# Designing an antibody Fv against the PriA helicase domain

The target was the helicase ATP-binding domain of replication restart protein PriA from Bacillus subtilis.

Target sequence: TLDSDEHKVFLLHGVTGSGKTEIYLQSIEKVLAKGKEAIVLVPEISLTPQMVNRFKGRFGSQVAVMHSGLSTGEKYDEWRKIHRKEVRLVVGARSAIFAPFENLGMIIIDEEHESSYKQEEMPRYHAKEVAIKRAEHHSCPVVLGSATPTLESYARAQKGVYELLSL

Starting Fv, numbered sequentially along each chain: VH: QVQLQQSGTELKKPGASVKISCKATGYFFKSSFMEWIKQRPGHGLEWIGEILVVFSLTNYNENFKGKATFTANTSSNTVYMQLSSLTSEDSAVYYCARWSGSLSLGYWGQGTLVTVSA VL: DIVMTQSQKFMSTSVGDRVSVTCKASQNVKNYLAWYQEKPGQSPKTLIYSASNRASGVPDRFTGSASGTDFTLTITNVQSEDLAEYFCQQHYGRRTTFGGGTKLEIK

Structure prediction before any mutation:
Amino acid sequence: TLDSDEHKVFLLHGVTGSGKTEIYLQSIEKVLAKGKEAIVLVPEISLTPQMVNRFKGRFGSQVAVMHSGLSTGEKYDEWRKIHRKEVRLVVGARSAIFAPFENLGMIIIDEEHESSYKQEEMPRYHAKEVAIKRAEHHSCPVVLGSATPTLESYARAQKGVYELLSL
Amino acid sequence: QVQLQQSGTELKKPGASVKISCKATGYFFKSSFMEWIKQRPGHGLEWIGEILVVFSLTNYNENFKGKATFTANTSSNTVYMQLSSLTSEDSAVYYCARWSGSLSLGYWGQGTLVTVSA
Amino acid sequence: DIVMTQSQKFMSTSVGDRVSVTCKASQNVKNYLAWYQEKPGQSPKTLIYSASNRASGVPDRFTGSASGTDFTLTITNVQSEDLAEYFCQQHYGRRTTFGGGTKLEIK
């Protein structure tokens, strides 16, 4: 169901260790096999070397990584890889949602409950809202992962606006 | 559809400054590099620099450091280039341009003529 | 900076001819090279991207090729509407640069 070419929002509910990351990786594999691109958002705190290495180990040079530890020049260079079509997957914090992919096939927001996706809403944006708008434009799915979904997300799943997937 | 609309013709005296606007339509204004390009008669196209709005990153051609300054207003989807301490050598048409998915500058503004004369 | 040299500033040709516009990079830019056409009174327009790929809507008579740091835009069966200035552009480095331009005149 996650490999649909439709704009659909999935709420992937699963505890830590339930296999959410492997589901993300497998879904991304399918997207890349179709020649499409993917964005994975992870909270800055959760974007550890181990997490990065899982994506790089699976997808090699196809991955750009965007996090606060990058210098200005490193951010510039990583963003250029996306725009130059040298990578087809970005893993990063909130601002990675703006990655300039033109053939986007999936957006994943891990730990969708995380407040850091909201704290920048004052002159800025909420990453989930941008993701939904981008996915509408590209007719691709959004996957919201959480062990503890927000009340809003859970209510939307109960109303059928989001499709709930439990692990 | 991306469209770039620039501000109109500017007539300036030496020593003044000018600010040229480039308003973008399209849903990813913040996420692509916006380029600024100078064209003087007989001198072809000269890259001035670029701005990446999402990170407030600017990258200037060495020849324009101190001459050009880029800013943006994200609420109006507009980038600006200010040229300071104008001389006759700054008389030119100035373009904003944006990268397309075909790895080229596929979207260009209509150009802004700046004329500097005493 | 990577210098892009278009050694011919002006070229003159006739309808039906074959003409080649050349561009030399001061160092290897891989295939990060584009060609633009600028007709009088119009903004520049992409002809070729990635050194050899034609942009959408560009006639087959425009061909891009590369040999090392030498890049060529070839126009076969030149038409009167090809009256324009042609620019190469590299975007391999952080600082993009353009060639100086080649004005094509049609006799």
């Amino acid at each position: 169901t996650l490999d649909s070419d439709e704009h659909k929002v999935f709420l992937l509910h699963g505890v830590t260790g339930s296999g959410k990351t492997e589901i993300y990786l497998q879904s991304i594999e399918k997207v890349l096999a179709k020649g499409k691109e993917a964005i994975v958002l992870v909270p800055e705190i959760s974007l550890t070397p181990q997490m990065v290495n899982r994506f790089k180990g699976r997808f090699g040079s196809q991955v750009a990584v965007m996090h606060s530890g990058l210098s200005t020049g490193e951010k510039y260079d990583e963003w250029r890889k996306i725009h130059r079509k040298e990578v087809r997957l970005v893993v990063g914090a909130r601002s990675a949602i703006f990655a300039p992919f033109e053939n986007l096939g999936m957006i994943i927001i891990d730990e969708e409950h995380e407040s850091s996706y909201k704290q920048e809403e004052m002159p800025r944006y909420h990453a989930k809202e941008v993701a939904i708008k981008r996915a509408e434009h590209h007719s691709c799915p959004v996957v919201l992962g959480s062990a503890t979904p927000t009340l809003e997300s859970y209510a939307r799943a109960q109303k059928g606006v989001y499709e709930l997937l439990s692990l | 559809q991306v469209q770039l609309q620039q501000s109109g013709t500017e007539l300036k005296k030496p020593g003044a400054s000018v600010k040229i606007s480039c308003k973008a339509t399209g849903y990813f204004f913040k996420s692509s590099f916006m380029e600024w390009i100078k064209q003087r008669p007989g001198h072809g196209l000269e890259w001035i620099g670029e701005i990446l709005v999402v990170f407030s990153l600017t990258n200037y051609n060495e020849n324009f450091k101190g001459k050009a300054t880029f800013t943006a207003n994200t609420s109006s989807n507009t980038v600006y280039m200010q040229l300071s301490s104008l001389t006759s050598e700054d008389s030119a048409v100035y373009y904003c341009a944006r990268w397309s998915g075909s790895l080229s500058l596929g979207y260009w503004g209509q150009g802004t003529l700046v004329t500097v004369s005493a | 900076d990577i210098v892009m040299t278009q050694s011919q500033k002006f070229m003159s040709t006739s309808v039906g001819d074959r003409v080649s516009v050349t561009c030399k990079a001061s160092q290897n830019v891989k295939n990060y090279l584009a060609w633009y056409q600028e007709k009088p009174g119009q903004s520049p327009k992409t002809l070729i991207y990635s050194a050899s790929n034609r942009a959408s809507g560009v006639p087959d008579r425009f061909t891009g090729s590369a040999s090392g740091t030498d890049f060529t835009l070839t126009i076969t069966n030149v038409q009167s509407e090809d009256l324009a200035e042609y620019f190469c552009q590299q975007h391999y480095g952080r600082r993009t640069t353009f060639g100086g331009g080649t004005k094509l005149e049609i006799k």

All structures and outcomes here were computed by comparing modelled complexes, and none was measured.

## Design 1: heavy L57Q

Heavy Leu57, in CDR-H2, lay against Thr72 and Tyr76 on a target helix. The predicted outcome for L57Q, relative to the starting Fv, was a loss. The glutamine could not be placed reliably, but a polar amide probably suited the tyrosine ring less well than leucine did. The starting Fv remained the running best.

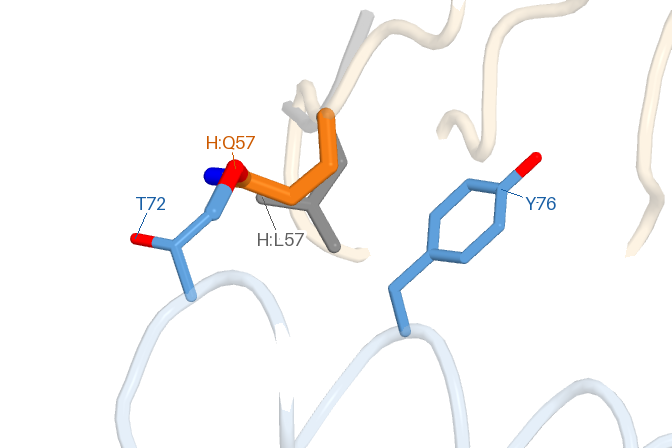
Heavy L57Q beside target Thr72 and Tyr76, with the old side chain in gray, the new one in orange and target residues in blue. In every panel, a dashed line is a polar contact in that particular model; some don't hold up in repeat predictions, and the text doesn't count them.

## Design 2: heavy F55W + heavy N59L

In CDR-H2, heavy Phe55 contacted target Met66, Trp79 and Ser95, while heavy Asn59 touched and hydrogen-bonded to target Tyr76. The verdict was sharply reduced predicted binding, and the pair was dropped. The model gave no dependable geometry. Tryptophan may have been too bulky, and leucine cannot make asparagine's side-chain hydrogen bond, so either could have been responsible.

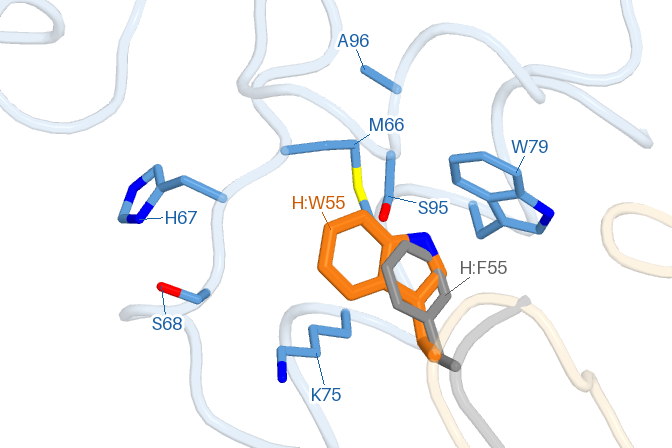
Heavy F55W near target Met66, Trp79 and Ser95.

## Design 3: heavy W99F + light Y92W

Heavy Trp99 in CDR-H3 rested on target His83, and the backbone of light Tyr92 in CDR-L3 hydrogen-bonded to target Arg80 and Arg84. Compared with the running best, this binder showed a loss of predicted affinity and was set aside. Both positions stayed aromatic, but their new contacts were uncertain, leaving the cause open.

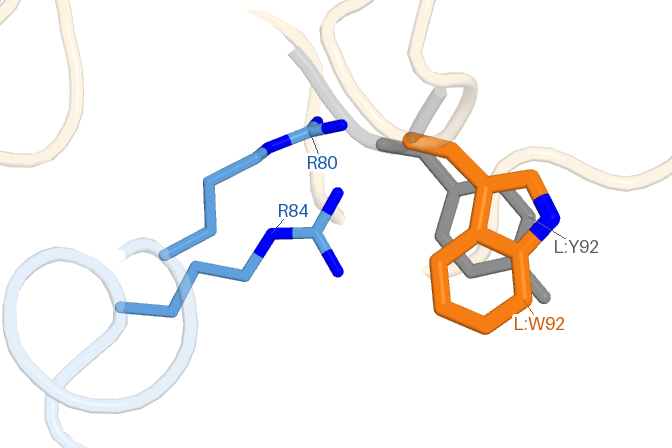
Light Y92W beside target Arg80 and Arg84.

## Design 4: heavy S31M + heavy L52I

Heavy Ser31 in CDR-H1 touched target Phe98 and hydrogen-bonded to its backbone, while its own backbone bonded to target Trp79. Heavy Leu52 in CDR-H2 also lay against Trp79. The predicted outcome was a gain, making this the running best.

Heavy Met31 gave up the hydrogen bonds but reached target Phe98, Pro100 and Arg134, and heavy Ile52 touched both Tyr76 and Trp79. Elsewhere, heavy Phe33 lost target Tyr76, and heavy Gly101 lost a backbone bond to target Glu102. Broader nonpolar coverage of the aromatic surface probably outweighed these losses, though neither replacement could be credited alone.

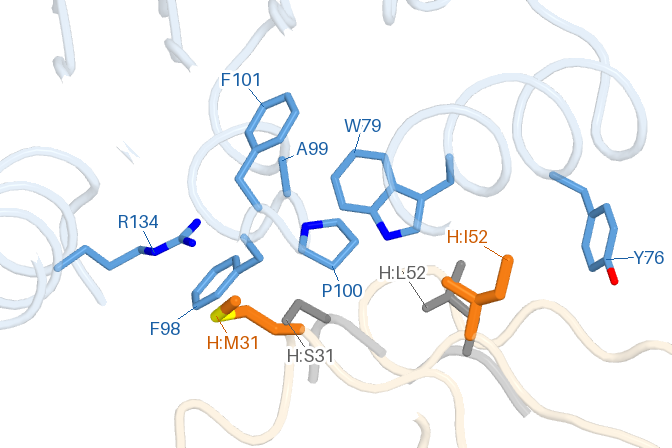
Heavy S31M + heavy L52I among target Tyr76, Trp79, Phe98, Pro100 and Arg134.

## Design 5: light R94I

Light Arg94 in CDR-L3 leaned on target Tyr76 and formed a salt bridge with target Asp77. The verdict on R94I was much weaker predicted binding, so arginine stayed. Although the new arrangement was unresolved, isoleucine has no charge to offer an aspartate, making the missing salt bridge the likely cause.

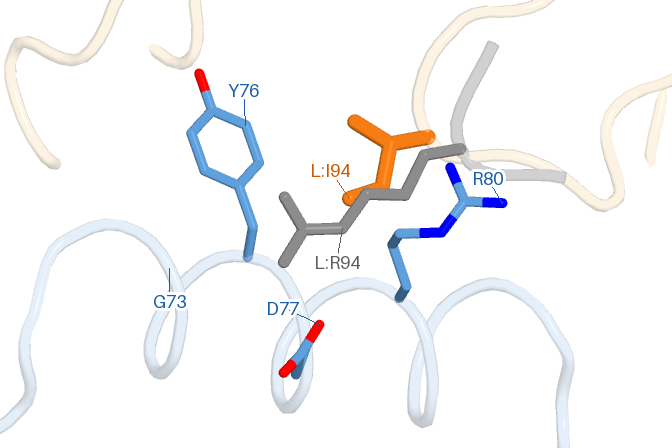
Light R94I near target Tyr76, Asp77 and Arg80.

## Design 6: heavy K30L + light G93H

Heavy Lys30 in CDR-H1 touched target Phe98, and light Gly93 in CDR-L3 made a backbone hydrogen bond to target Arg80. Against the running best, the binder gained predicted affinity, and both replacements were carried forward.

Heavy Leu30 spanned target Phe98, Pro123 and Tyr125, a ring-rich patch suited to a nonpolar side chain, while light His93 kept the backbone bond. Heavy Phe28 picked up target Phe98, heavy Phe33 regained Tyr76, and heavy Gly101 recovered its bond to Glu102, although heavy Met31 lost Pro100. The leucine offered the more visible explanation, but it was not tested alone.

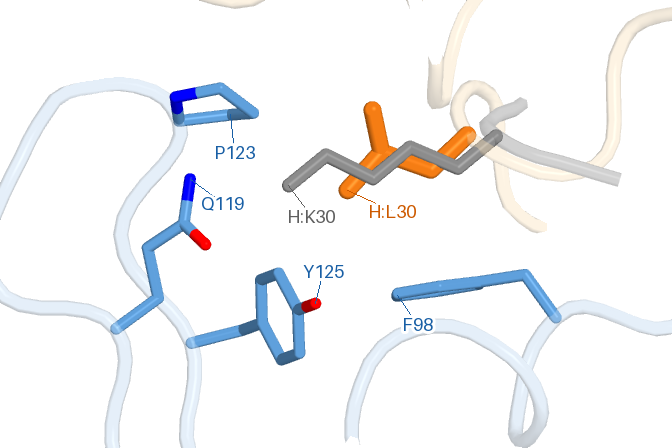
Heavy K30L beside target Phe98, Pro123 and Tyr125.

## Design 7: heavy L30V + heavy F55I

Heavy Leu30 covered target Phe98, Pro123 and Tyr125, and heavy Phe55 now touched target Met66 and Trp79. The computed outcome was a large loss, and neither replacement was kept.

Heavy Val30 reached only Phe98. Heavy Ile55 held Trp79 but traded Met66 for target Lys75, and light Arg94 added contact with target Arg80. Both new side chains were smaller and branched close to the backbone, which suggested that hydrophobicity was insufficient without the right reach.

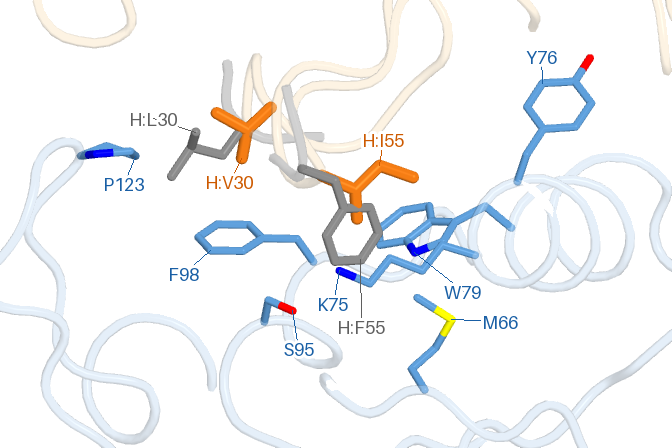
Heavy L30V + heavy F55I with target Met66, Lys75, Trp79, Phe98 and Pro123.

## Design 8: heavy L30I + heavy V54L

This design varied heavy Leu30, on target Phe98, Pro123 and Tyr125, along with heavy Val54 in CDR-H2, on target Trp79 and Phe98. The verdict was greatly reduced predicted binding, leaving the running best unchanged.

Heavy Ile30 missed Tyr125, and heavy Phe28 lost Phe98. Heavy Leu54 kept valine's partners and added target Ser95. Isoleucine's branching may have fitted poorly, or the larger residue at heavy 54 may have crowded its site.

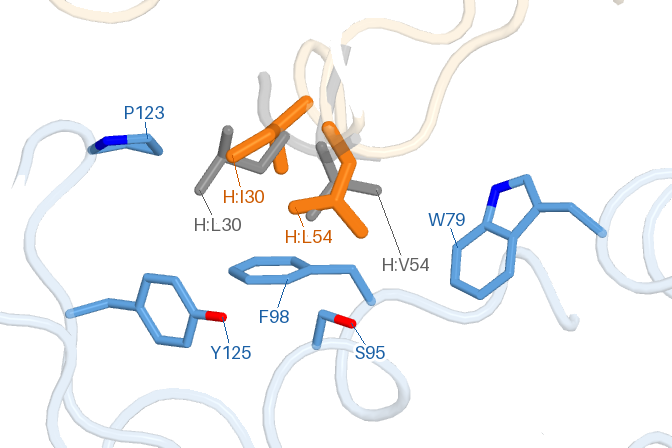
Heavy L30I + heavy V54L among target Trp79, Ser95, Phe98, Pro123 and Tyr125.

## Design 9: heavy L30P + light Y32W

Heavy Leu30 again started on its three target rings, while light Tyr32 in CDR-L1 touched target Arg84 and hydrogen-bonded to target Glu86. Relative to the running best, this binder lost a great deal of predicted affinity and was discarded.

Heavy Pro30 contacted only target Phe98, which heavy Phe28 no longer touched. Light Trp32 lay against Arg84 and Glu86 without the hydrogen bond. Proline's short reach, its backbone constraint and the missing tyrosine hydroxyl were all plausible contributors.

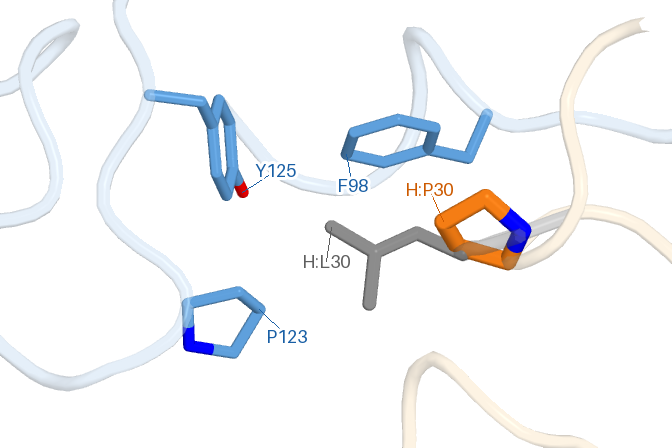
Heavy L30P near target Phe98, Pro123 and Tyr125.

## Design 10: heavy M31W + heavy F55Y

Heavy Met31 sat against target Phe98 and Arg134, and heavy Phe55 against target Met66 and Trp79. The predicted outcome was a steep loss, so both original residues stayed. Neither new side chain had a trustworthy placement. A rigid indole might not have fitted where flexible methionine did, or the added hydroxyl might have lacked room or a partner.

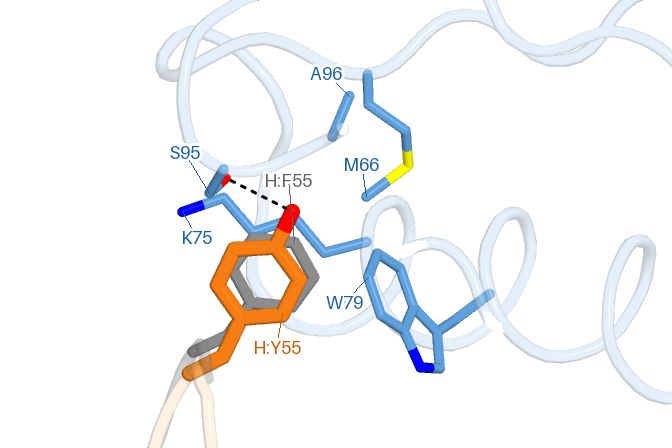
Heavy F55Y near target Met66, Trp79 and Ser95.

## Design 11: light K30N

Light Lys30, in CDR-L1, had no consistent contact with the target. The verdict on K30N was improved predicted binding, and it became the running best. The asparagine made no consistent contact either, so contacts did not explain the gain. Removing a positive charge from a loop facing target Arg84 may have helped, but that was conjecture.

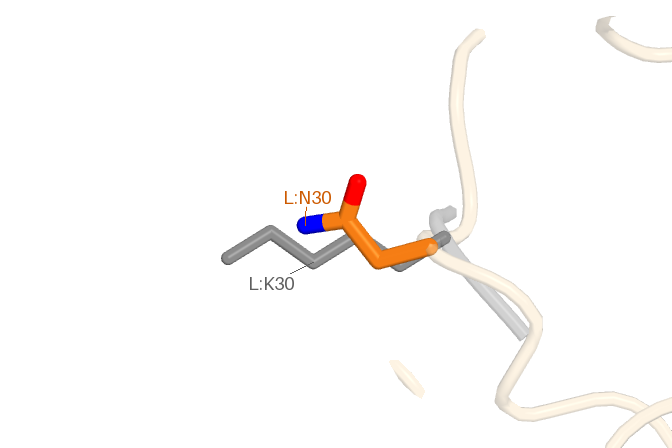
Light K30N, with no target residue close enough to draw.

## Design 12: heavy S104Y + light S52T

Neither heavy Ser104 in CDR-H3 nor light Ser52 in CDR-L2 touched the target consistently. Compared with the running best, the binder showed lower predicted affinity and was not kept. The new residues also stayed off the target, while heavy Tyr27 gained target Arg134 and heavy Phe33 lost target Trp79. Any effect was presumably indirect, perhaps through loop positioning.

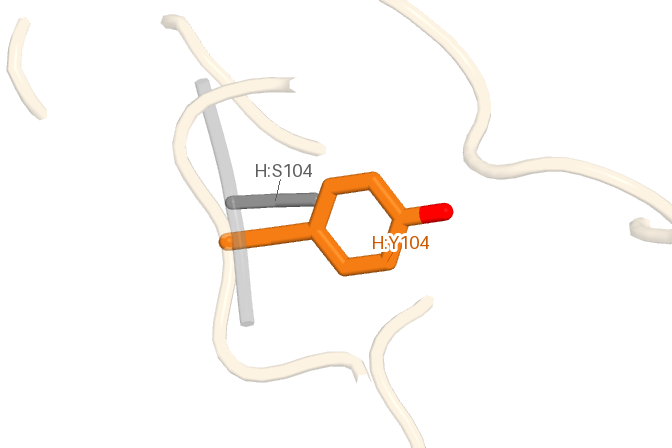
Heavy S104Y, with no target residue within drawing range.

## Design 13: heavy S104Y + light Y92G

Heavy Ser104 had no regular target partner, whereas light Tyr92 made backbone hydrogen bonds to target Arg80 and Arg84. The computed outcome was a loss, and the running best stood.

Heavy Tyr104 again found no partner, and light Gly92 kept only the Arg84 bond, though heavy Phe55 gained target Ser95. Glycine may have loosened CDR-L3, but S104Y had also appeared in the previous loss and could have contributed.

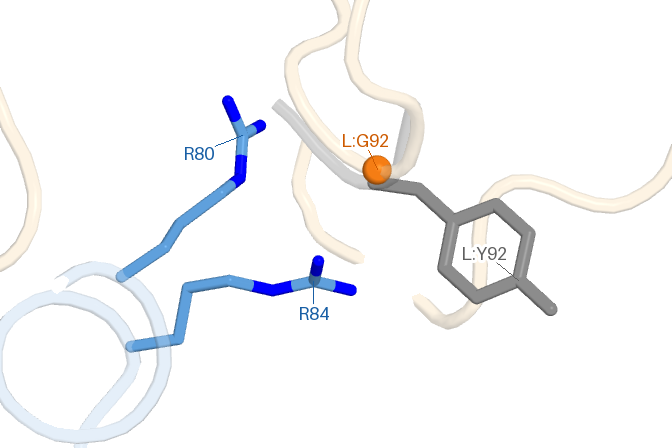
Light Y92G beside target Arg80 and Arg84.

## Design 14: heavy F55N + heavy S100M

Heavy Phe55 lay on target Met66 and Trp79, and heavy Ser100 in CDR-H3 only grazed target Glu102. The verdict was far weaker predicted binding, and the pair was dropped.

Heavy Asn55 exchanged its packing for a hydrogen bond to target Ser95, while heavy Met100 still just brushed Glu102. Heavy Phe28 lost target Lys133, heavy Leu57 lost Thr72, and heavy Gly101 lost its backbone bond to Lys85. New contacts joined heavy Phe33 to target Pro100 and light Arg94 to target Arg80. The new hydrogen bond was probably a poor trade for a well-seated ring.

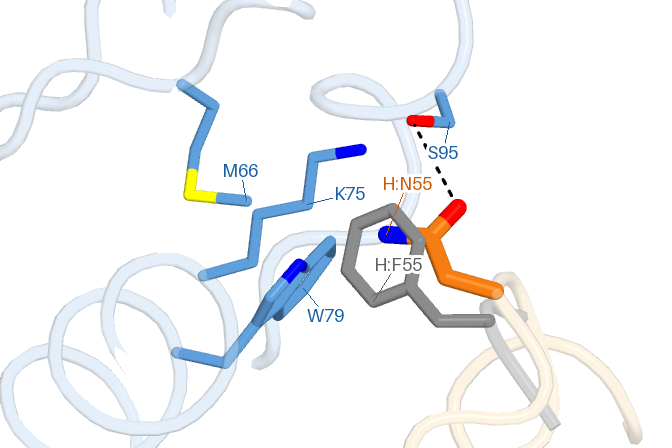
Heavy F55N near target Met66, Trp79 and Ser95.

## Design 15: heavy L30P + heavy F55Y

Heavy Leu30 contacted target Phe98, Pro123 and Tyr125, and heavy Phe55 contacted target Met66 and Trp79. Against the running best, this binder showed a major loss of predicted affinity and was set aside. Its geometry was uncertain. Each replacement had already featured in a large loss, but their contributions could not be separated.

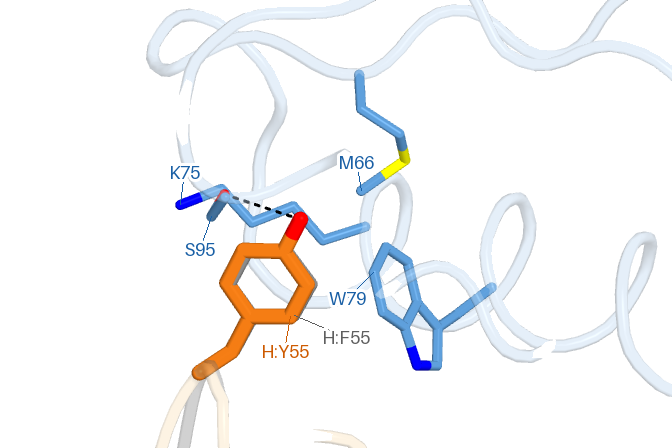
Heavy F55Y with target Met66, Lys75, Trp79 and Ser95.

## The best design and what the predictions favor

Design 11 was the overall best, carrying heavy K30L + S31M + L52I and light K30N + G93H. It was predicted to bind far better than the start, with moderate confidence in the modelled interface.

Final sequence: VH: QVQLQQSGTELKKPGASVKISCKATGYFFLMSFMEWIKQRPGHGLEWIGEIIVVFSLTNYNENFKGKATFTANTSSNTVYMQLSSLTSEDSAVYYCARWSGSLSLGYWGQGTLVTVSA VL: DIVMTQSQKFMSTSVGDRVSVTCKASQNVNNYLAWYQEKPGQSPKTLIYSASNRASGVPDRFTGSASGTDFTLTITNVQSEDLAEYFCQQHYHRRTTFGGGTKLEIK

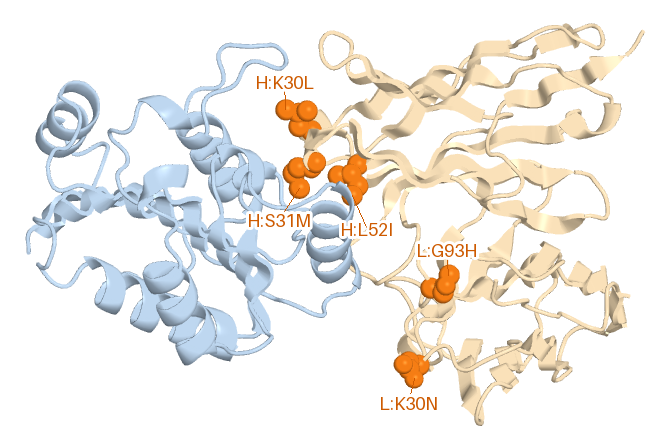
The whole final complex, with the target in pale blue, the binder in pale orange and the changed side chains as orange spheres.

The predictions favored closely fitted nonpolar side chains over the target's aromatic surface. Heavy Phe28, Leu30 and Met31 surrounded target Phe98, with the leucine extending to Pro123 and Tyr125. Heavy Ile52, Val54, Phe55 and Leu57 covered the region around target Tyr76 and Trp79, and heavy Trp99 rested on target His83.

The polar parts of the site were matched by specific partners: light Arg94 for target Asp77, light Tyr32 for target Glu86, and heavy Glu50 and Asn59 for target Tyr76. The backbone of light residues 91 to 93 bonded to target Arg80, with residue 92 also holding Arg84. Away from direct contact, asparagine was preferred to lysine at light 30.

The clearest things to avoid were glutamine at heavy 57 and isoleucine in place of the salt-bridging light Arg94, since each was tested alone. The predictions also disfavored every design that replaced heavy Phe55, put valine, isoleucine or proline at heavy 30, replaced light Tyr92, or put tyrosine at heavy 104, although those replacements always came in pairs.